# Nanobody mutations against a Chromatiales coiled coil protein

The target was a coiled coil domain-containing protein from Chromatiales, possibly a single domain of it.

Target sequence: MNDTSARERFIASTKERLDQLNAEIDKLEARADEVRAESRRKLDAQREEMQQRRDELEKKLREVRAASEAQFDKLKLEAEHAWKAFRNSVNYFRSHFK

Starting nanobody, numbered sequentially along the chain: QVQLVESGGGSVQAGGSLRLSCVASGDTFFIRVMGWFRQAPGKEREGVAALSRSSGITYYADSVKGRFTVSLDNAKNTVYLQMNSLKPEDTALYYCAAANRLLRGDIRPSDFDYWGQGTQVTVSA

Structure prediction before any mutation:
């Protein structure tokens, strides 16, 4: 029987999705010169929003990693909500690019 | 909570090569970027090279492009700097650095959260 916990699997899968979004951000930042003129003033605010949502997700994942079995289900749900907020912020950041 | 330990520094004649290593330990799960800075006596710390763990995209200072190569072994949490065609002006204390913040395509010290103690590179004429 595999002794990998559901917590470890959740953290690993969420990290993989985080890495995918981080890679997307890197690719967008490489194209920063292609941003619409009306969006340039907004980019810094959007970077701050993405960073905030990423920080919240990282905080929740640290809490999941440190959690007891009794805490895991609640913290997993909170981490999933934080993930969706981060993903949405990345999607909005992407919308500023041609 | 992240510890960075550099190795591989030393003395070499101009035209020579060195390979620096930096092992990250601790809470490295969220580290997004690893890279290298350097500081010569009397000068400010400057970015040399960095690599995104997520995308593999690399960043280099103009002064080292074509001569230095940054690479990463994710399984070992180790970033490398291969330094070829070394010049006396490459002499500096080289620092490993790591960030969990977004970068804008240049390598600024203020964007990095964790730092090593540095390894000396000396290039003689």
């Amino acid at each position: 029987m595999n002794d990998t916990s559901a917590r470890e699997r959740f953290i690993a899968s969420t990290k993989e999705r985080l890495d995918q979004l981080n890679a997307e951000i890197d690719k967008l930042e490489a194209r920063a010169d292609e941003v619409r003129a009306e969006s340039r003033r907004k980019l810094d605010a959007q970077r701050e929003e993405m960073q905030q949502r990423r920080d919240e997700l990282e905080k929740k994942l640290r809490e999941v990693r440190a959690a007891s079995e009794a805490q895991f289900d609640k913290l997993k749900l909170e981490a999933e909500h934080a993930w969706k907020a981060f993903r949405n912020s990345v999607n909005y950041f992407r919308s500023h690019f041609k | 909570q992240v510890q960075l330990v550099e190795s591989g520094g030393g003395s070499v004649q101009a035209g020579g090569s060195l390979r620096l290593s930096c092992v990250a330990s601790g809470d490295t799960f969220f580290i997004r970027v690893m890279g290298w800075f350097r500081q010569a006596p009397g000068k400010e710390r400057e970015g040399v090279a960095a690599l995104s763990r997520s995308s593999g995209i690399t960043y280099y200072a103009d002064s080292v492009k074509g001569r230095f190569t940054v690479s990463l072994d994710n399984a070992k949490n180790t970033v490398y700097l291969q330094m070829n065609s070394l010049k006396p002006e490459d002499t500096a204390l080289y620092y490993c650095a790591a960030a969990n913040r977004l970068l804008r395509g240049d390598i600024r010290p203020s964007d990095f959260d964790y730092w090593g103690q540095g390894t000396q590179v000396t290039v003689s004429a």

All structures and binding effects here are computed, so treat them as informed guesses rather than measurements.

## Contacts across the three loops

The first mutant combined D27S, Y59D and N100G. The binder's Asp27 had formed salt bridges with target Arg62 and Arg65, Asn100 had hydrogen-bonded to target Arg54 and Glu58, and Tyr59 had no stable contact. This binder was predicted to stick far worse than the starting design, and no reliable binding pose emerged. Removing polar anchors from two loops may have been too much.

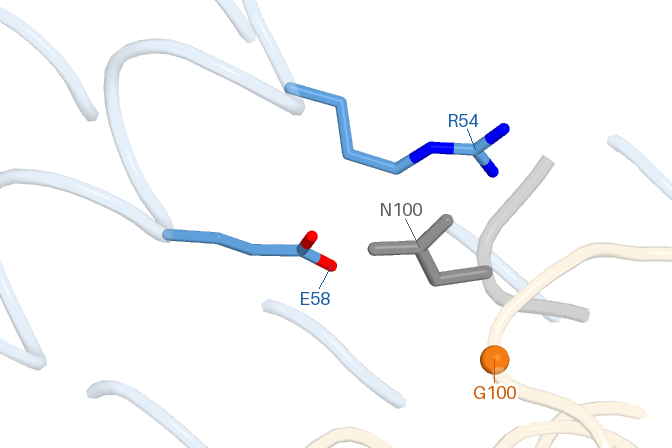
N100G near target Arg54 and Glu58, with the old side chain gray, the new one orange and target residues blue. The close-ups each come from a single predicted structure, whose polar contacts are dashed; some don't hold up in repeat predictions, and the text doesn't count them.

Next came F30Q, L102E and L103V. The binder's Phe30 had rested on target Leu18, Glu58, Leu61 and Arg62, Leu102 had contacted target Ile25, Met50 and Gln51, and Leu103 had grazed target Glu29. With these introduced, predicted affinity fell sharply. The model could not place the binder dependably, perhaps because two hydrophobic contacts had turned polar.

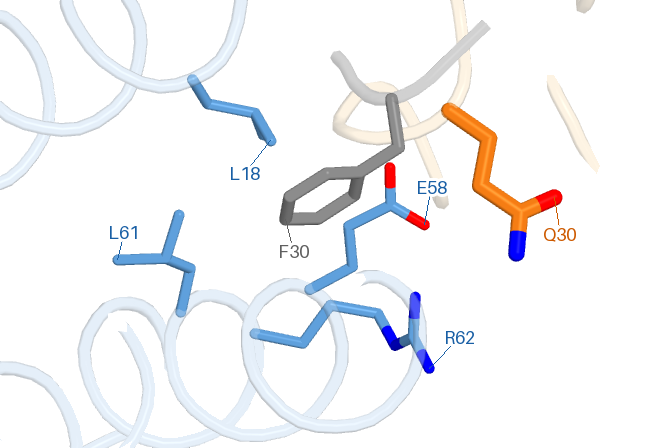
F30Q with target Leu18, Glu58, Leu61 and Arg62.

F30L, R32D and S54F changed that same ring and two other binder residues: Arg32, which had touched target Asn22 and Arg54 and paired with Asp26, and Ser54, which had lain against target Asn22 and Ala23. The expected effect on affinity was severely detrimental, with no trustworthy pose. A carboxylate facing target Asp26 was a plausible culprit, as were the two size changes.

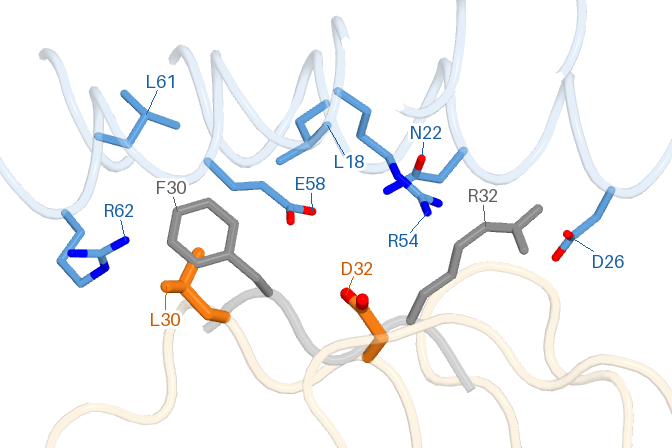
F30L and R32D with target Leu18, Asn22, Asp26, Arg54, Glu58, Leu61 and Arg62.

## The periphery of CDR2 and CDR3

T58A, L103R and F112I replaced peripheral binder residues, of which only Leu103 had even brushed the target, at Glu29. With these in place, the target was predicted to be engaged better, and this mutant became the running best. The new Arg103 just reached target Gln51, and binder Phe29 gained contact with target Arg65. However, the binder's links to target Arg62 (from Asp27), Glu58 (from Asn100) and Ile25 (from Leu102) disappeared, so the contacts did not explain the gain.

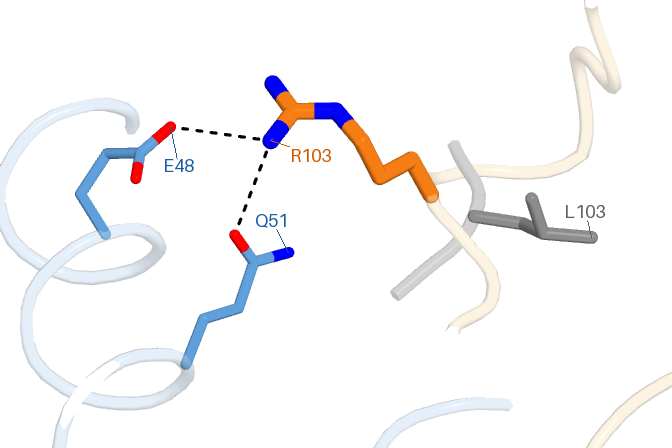
L103R with target Glu48 and Gln51.

D113N neutralized a binder aspartate that had no lasting target contact. This binder was predicted to stick better than the running best and replaced it. Asn113 also stayed clear of the target, but binder Arg101 now leaned on target Gln51, and Arg104 formed a salt bridge with target Asp44. The effect was presumably indirect, through CDR3 shape or overall charge.

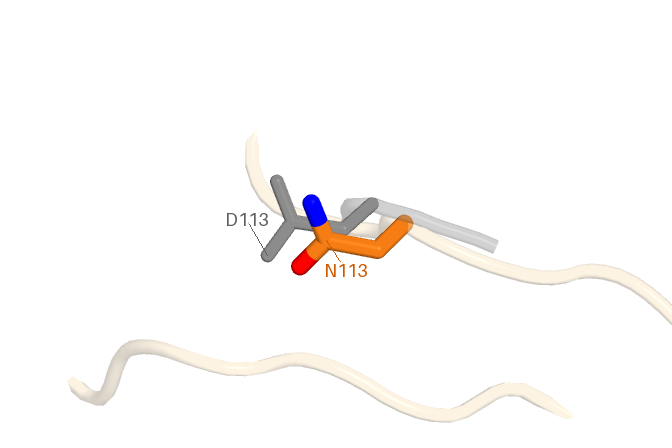
D113N, with no target residue close enough to draw.

## Around target Asn22 and Asp26

R32S came with D106G and R108S. Binder Arg32 had touched target Asn22 and paired with Asp26, but had also sat against the similarly charged target Arg54. The other two had no steady contacts. With these introduced, computed affinity held about level, and they were not kept. None of the new residues held on to the target, while binder Arg101 moved onto target Arg54 and paired with Glu58. Relief from repulsion may have offset the lost salt bridge.

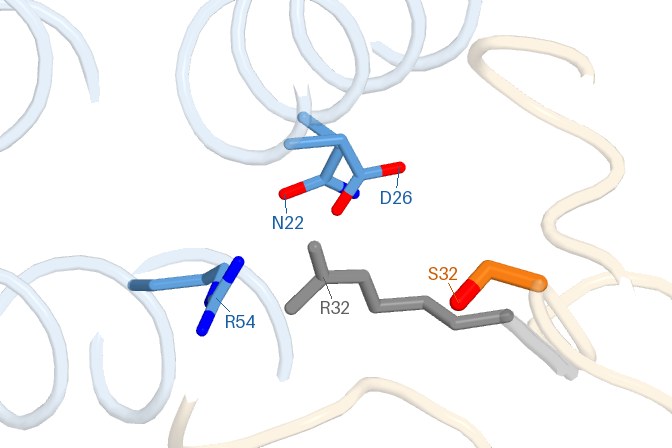
R32S with target Asn22, Asp26 and Arg54.

R32Y, R101G and R103L removed three binder arginines. Besides Arg32, these were Arg101, which had rested on target Gln51 near Arg54, and Arg103, then without a stable partner. The expected effect on affinity was detrimental. Tyr32 hydrogen-bonded to target Asn22 and Asp26, but Gly101 and Leu103 hardly reached the target. Losing so much positive charge near an acid-rich surface may have outweighed those bonds.

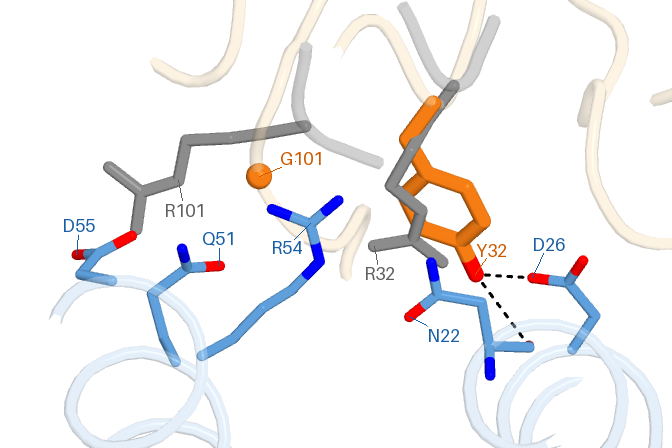
R32Y and R101G with target Asn22, Asp26, Gln51, Arg54 and Asp55.

F29W, S52Y and I57R followed. Binder Phe29 had lain on target Ile11, Lys15 and Arg65, Ser52 had hydrogen-bonded to target Asp26, and Ile57 had covered target Asp26 and Lys27. With these in place, modelled engagement was far worse than for the running best. Trp29 kept the old contacts, but Tyr52 lost the hydrogen bond and Arg57 only skimmed target Asp26 and Ala30, which pointed toward CDR2.

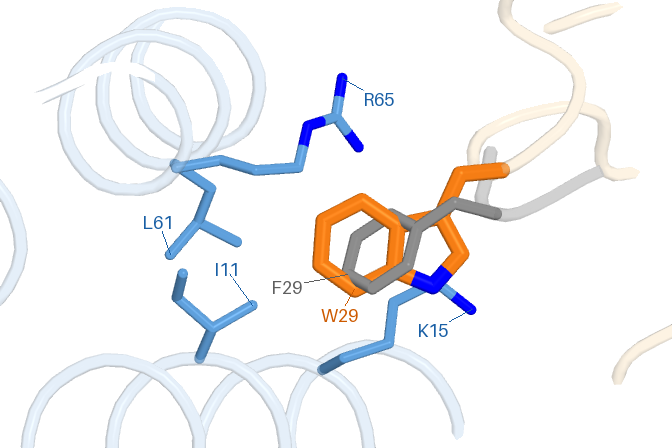
F29W with target Ile11, Lys15, Leu61 and Arg65.

S52Y alone then replaced the serine bonded to target Asp26. This binder was predicted to stick worse than the running best, though less dramatically than the triple mutant. Tyr52 pressed against that aspartate without hydrogen-bonding, and binder Phe29 lost its backbone bond to target Lys15 and its contact with Arg65. The longer side chain probably misplaced the hydroxyl and nudged the binder.

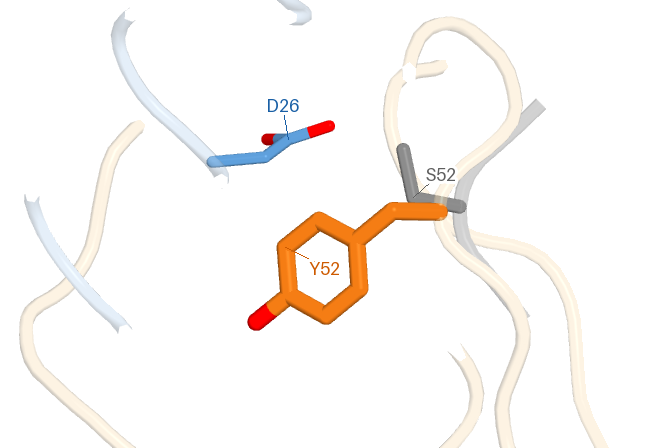
S52Y with target Asp26.

## CDR1 and the tip of CDR2

F30Y, S54I and S55Q enlarged three binder residues. Phe30 had sat on target Glu58, Leu61 and Arg62, Ser54 on target Asn22 and Ala23, and Ser55 on target Ala23 and Asp26, hydrogen-bonding to the latter. With these introduced, predicted affinity dropped steeply, leaving no credible pose. Crowding against the helices seemed likely, though no single mutation could be blamed.

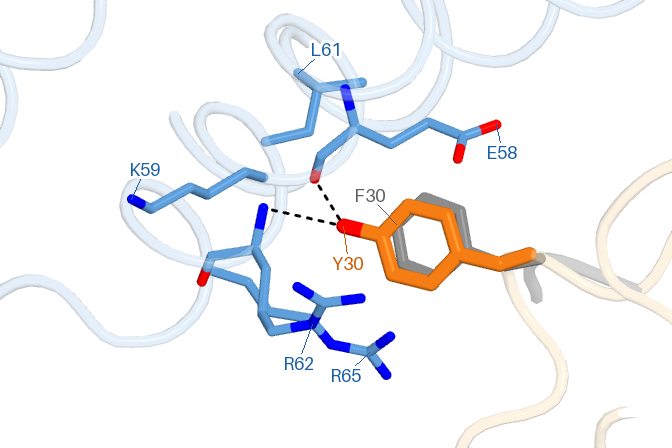
F30Y with target Glu58, Lys59, Leu61, Arg62 and Arg65.

D27E added one methylene to the binder residue paired with target Arg65. The expected effect on affinity was strongly detrimental, and the model found no convincing pose. Since the charge was unchanged, aspartate's shorter reach or its influence on CDR1 shape probably mattered.

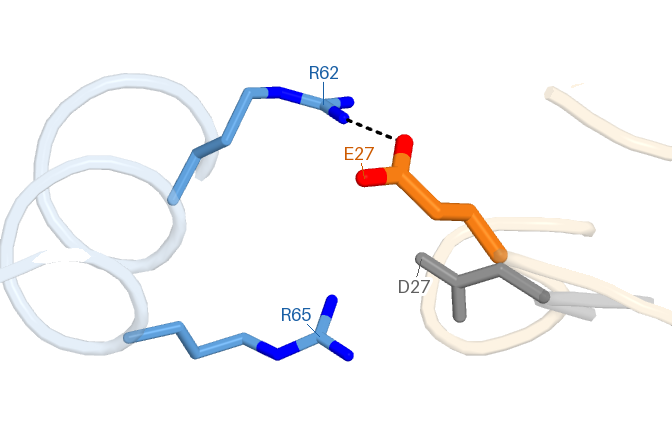
D27E with target Arg62 and Arg65.

F29N, R32F and S54D altered the binder's ring on target Ile11, Lys15 and Arg65, its arginine paired with target Asp26, and its serine on target Asn22 and Ala23. With these in place, predicted engagement was far worse than for the running best, and the pose was uncertain. Losing the aromatic contact, or adding an acid near target Asp19 and Asp26, could each have contributed.

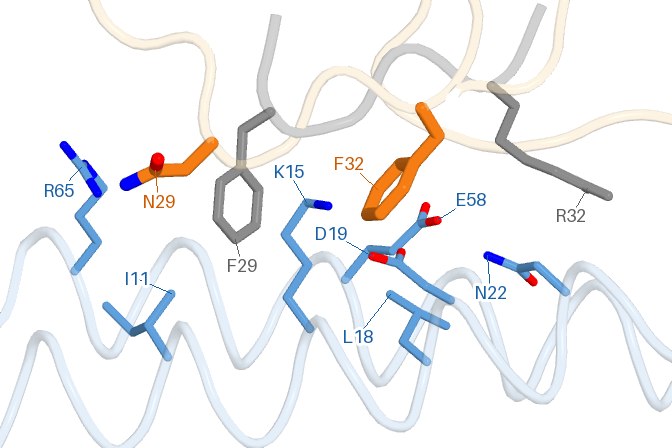
F29N and R32F with target Ile11, Lys15, Leu18, Asp19, Asn22, Glu58 and Arg65.

## The middle of the interface and CDR3

R32N came with D106G and R108S, again replacing the binder arginine between target Asn22, Asp26 and Arg54 and two residues without steady contacts. This binder was predicted to stick better and became the running best. Asn32 only lightly touched target Asn22 and Asp26, while binder Phe30 gained target Leu18, Ser54 shifted toward target Asp19, and Arg101 settled on target Arg54.

The earlier R32S mutant differed only at position 32, so asparagine was favored over serine in this background. Perhaps it removed the repulsion while filling the space better.

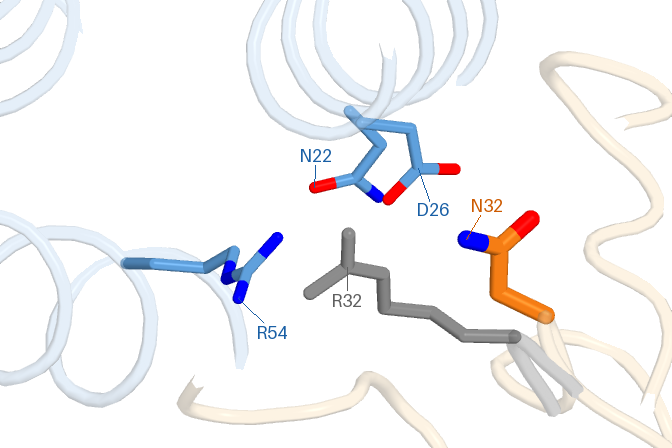
R32N with target Asn22, Asp26 and Arg54.

S55Y replaced the binder serine that touched target Ala23 and hydrogen-bonded to Asp26. With it introduced, computed affinity fell heavily. Tyr55 lay across target Ala23, Asp26 and Lys27 without that bond. Binder Ile57 lost target Lys27, and Arg103 lost a salt bridge it had by then formed with target Asp55. The ring apparently disturbed a snug fit.

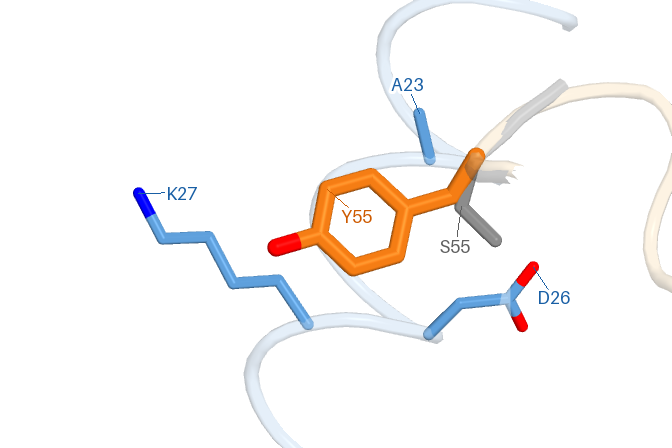
S55Y with target Ala23, Asp26 and Lys27.

G105E changed a binder glycine that had just grazed target Glu29. The expected effect on affinity was detrimental. Glu105 lay against that glutamate, suggesting charge repulsion, although lost glycine flexibility might also have mattered.

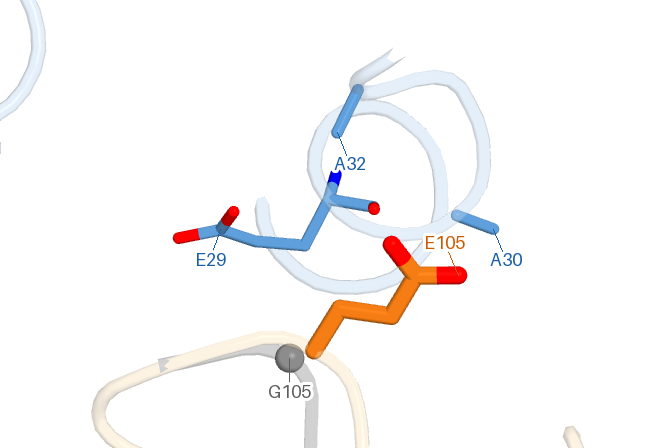
G105E with target Glu29, Ala30 and Ala32.

I57D, R101Y and L102D came together. Binder Ile57 had covered target Asp26 and Lys27, Arg101 had rested on target Arg54 and paired with Asp55, and the Leu102 backbone had bonded to target Arg54. With these in place, predicted engagement was far worse than for the running best, with no dependable pose. Adding two acids while deleting a salt bridge probably suited this surface poorly.

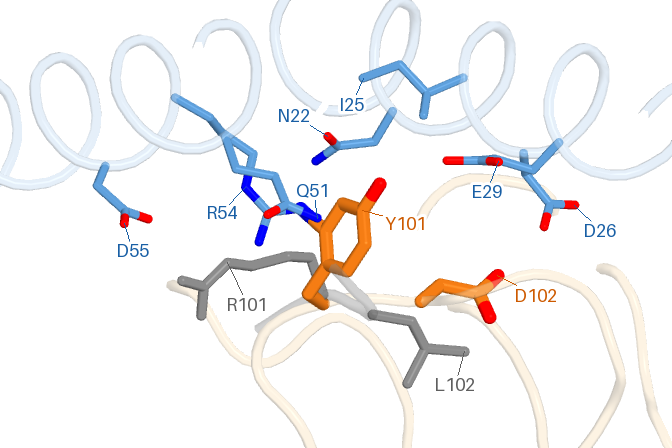
R101Y and L102D with target Asn22, Ile25, Asp26, Glu29, Gln51, Arg54 and Asp55.

## What the target wants

The best design overall carried R32N, T58A, L103R, D106G, R108S, F112I and D113N. It had a confidently modelled interface and was predicted to bind far better than the start.

Final sequence: QVQLVESGGGSVQAGGSLRLSCVASGDTFFINVMGWFRQAPGKEREGVAALSRSSGIAYYADSVKGRFTVSLDNAKNTVYLQMNSLKPEDTALYYCAAANRLRRGGISPSDINYWGQGTQVTVSA

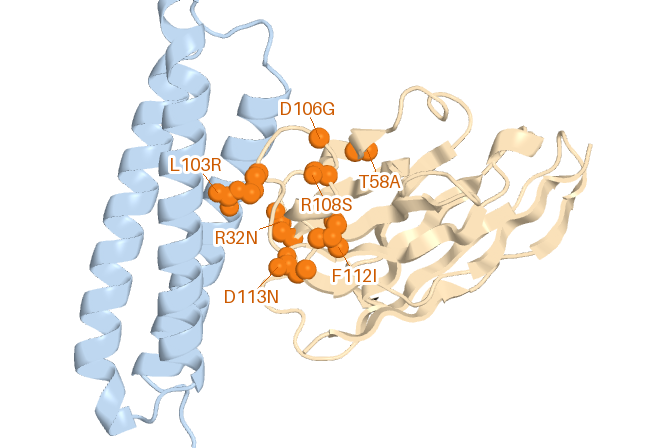
The whole final complex, with the target pale blue, the binder pale orange and side chains that differ from the start as orange spheres.

In CDR1, the predictions favored Asp27 opposite target Arg65, and phenylalanines at 29 and 30 over target Ile11, Lys15, Leu18 and Leu61, though neither ring was changed alone. At binder position 32, neutral asparagine did well alongside D106G and R108S.

In CDR2, they favored small serines at 52, 54 and 55, with 52 and 55 hydrogen-bonding to target Asp26, and Ile57 covering target Asp26 and Lys27. In CDR3, the preferred design paired Arg101 and Arg103 with target Asp55 and Arg104 with target Asp44, while the Leu102 backbone bonded to target Arg54.

The clearest things to avoid, according to the predictions, were tyrosine at binder position 52 or 55, glutamate at 105 facing target Glu29, and even the conservative D27E.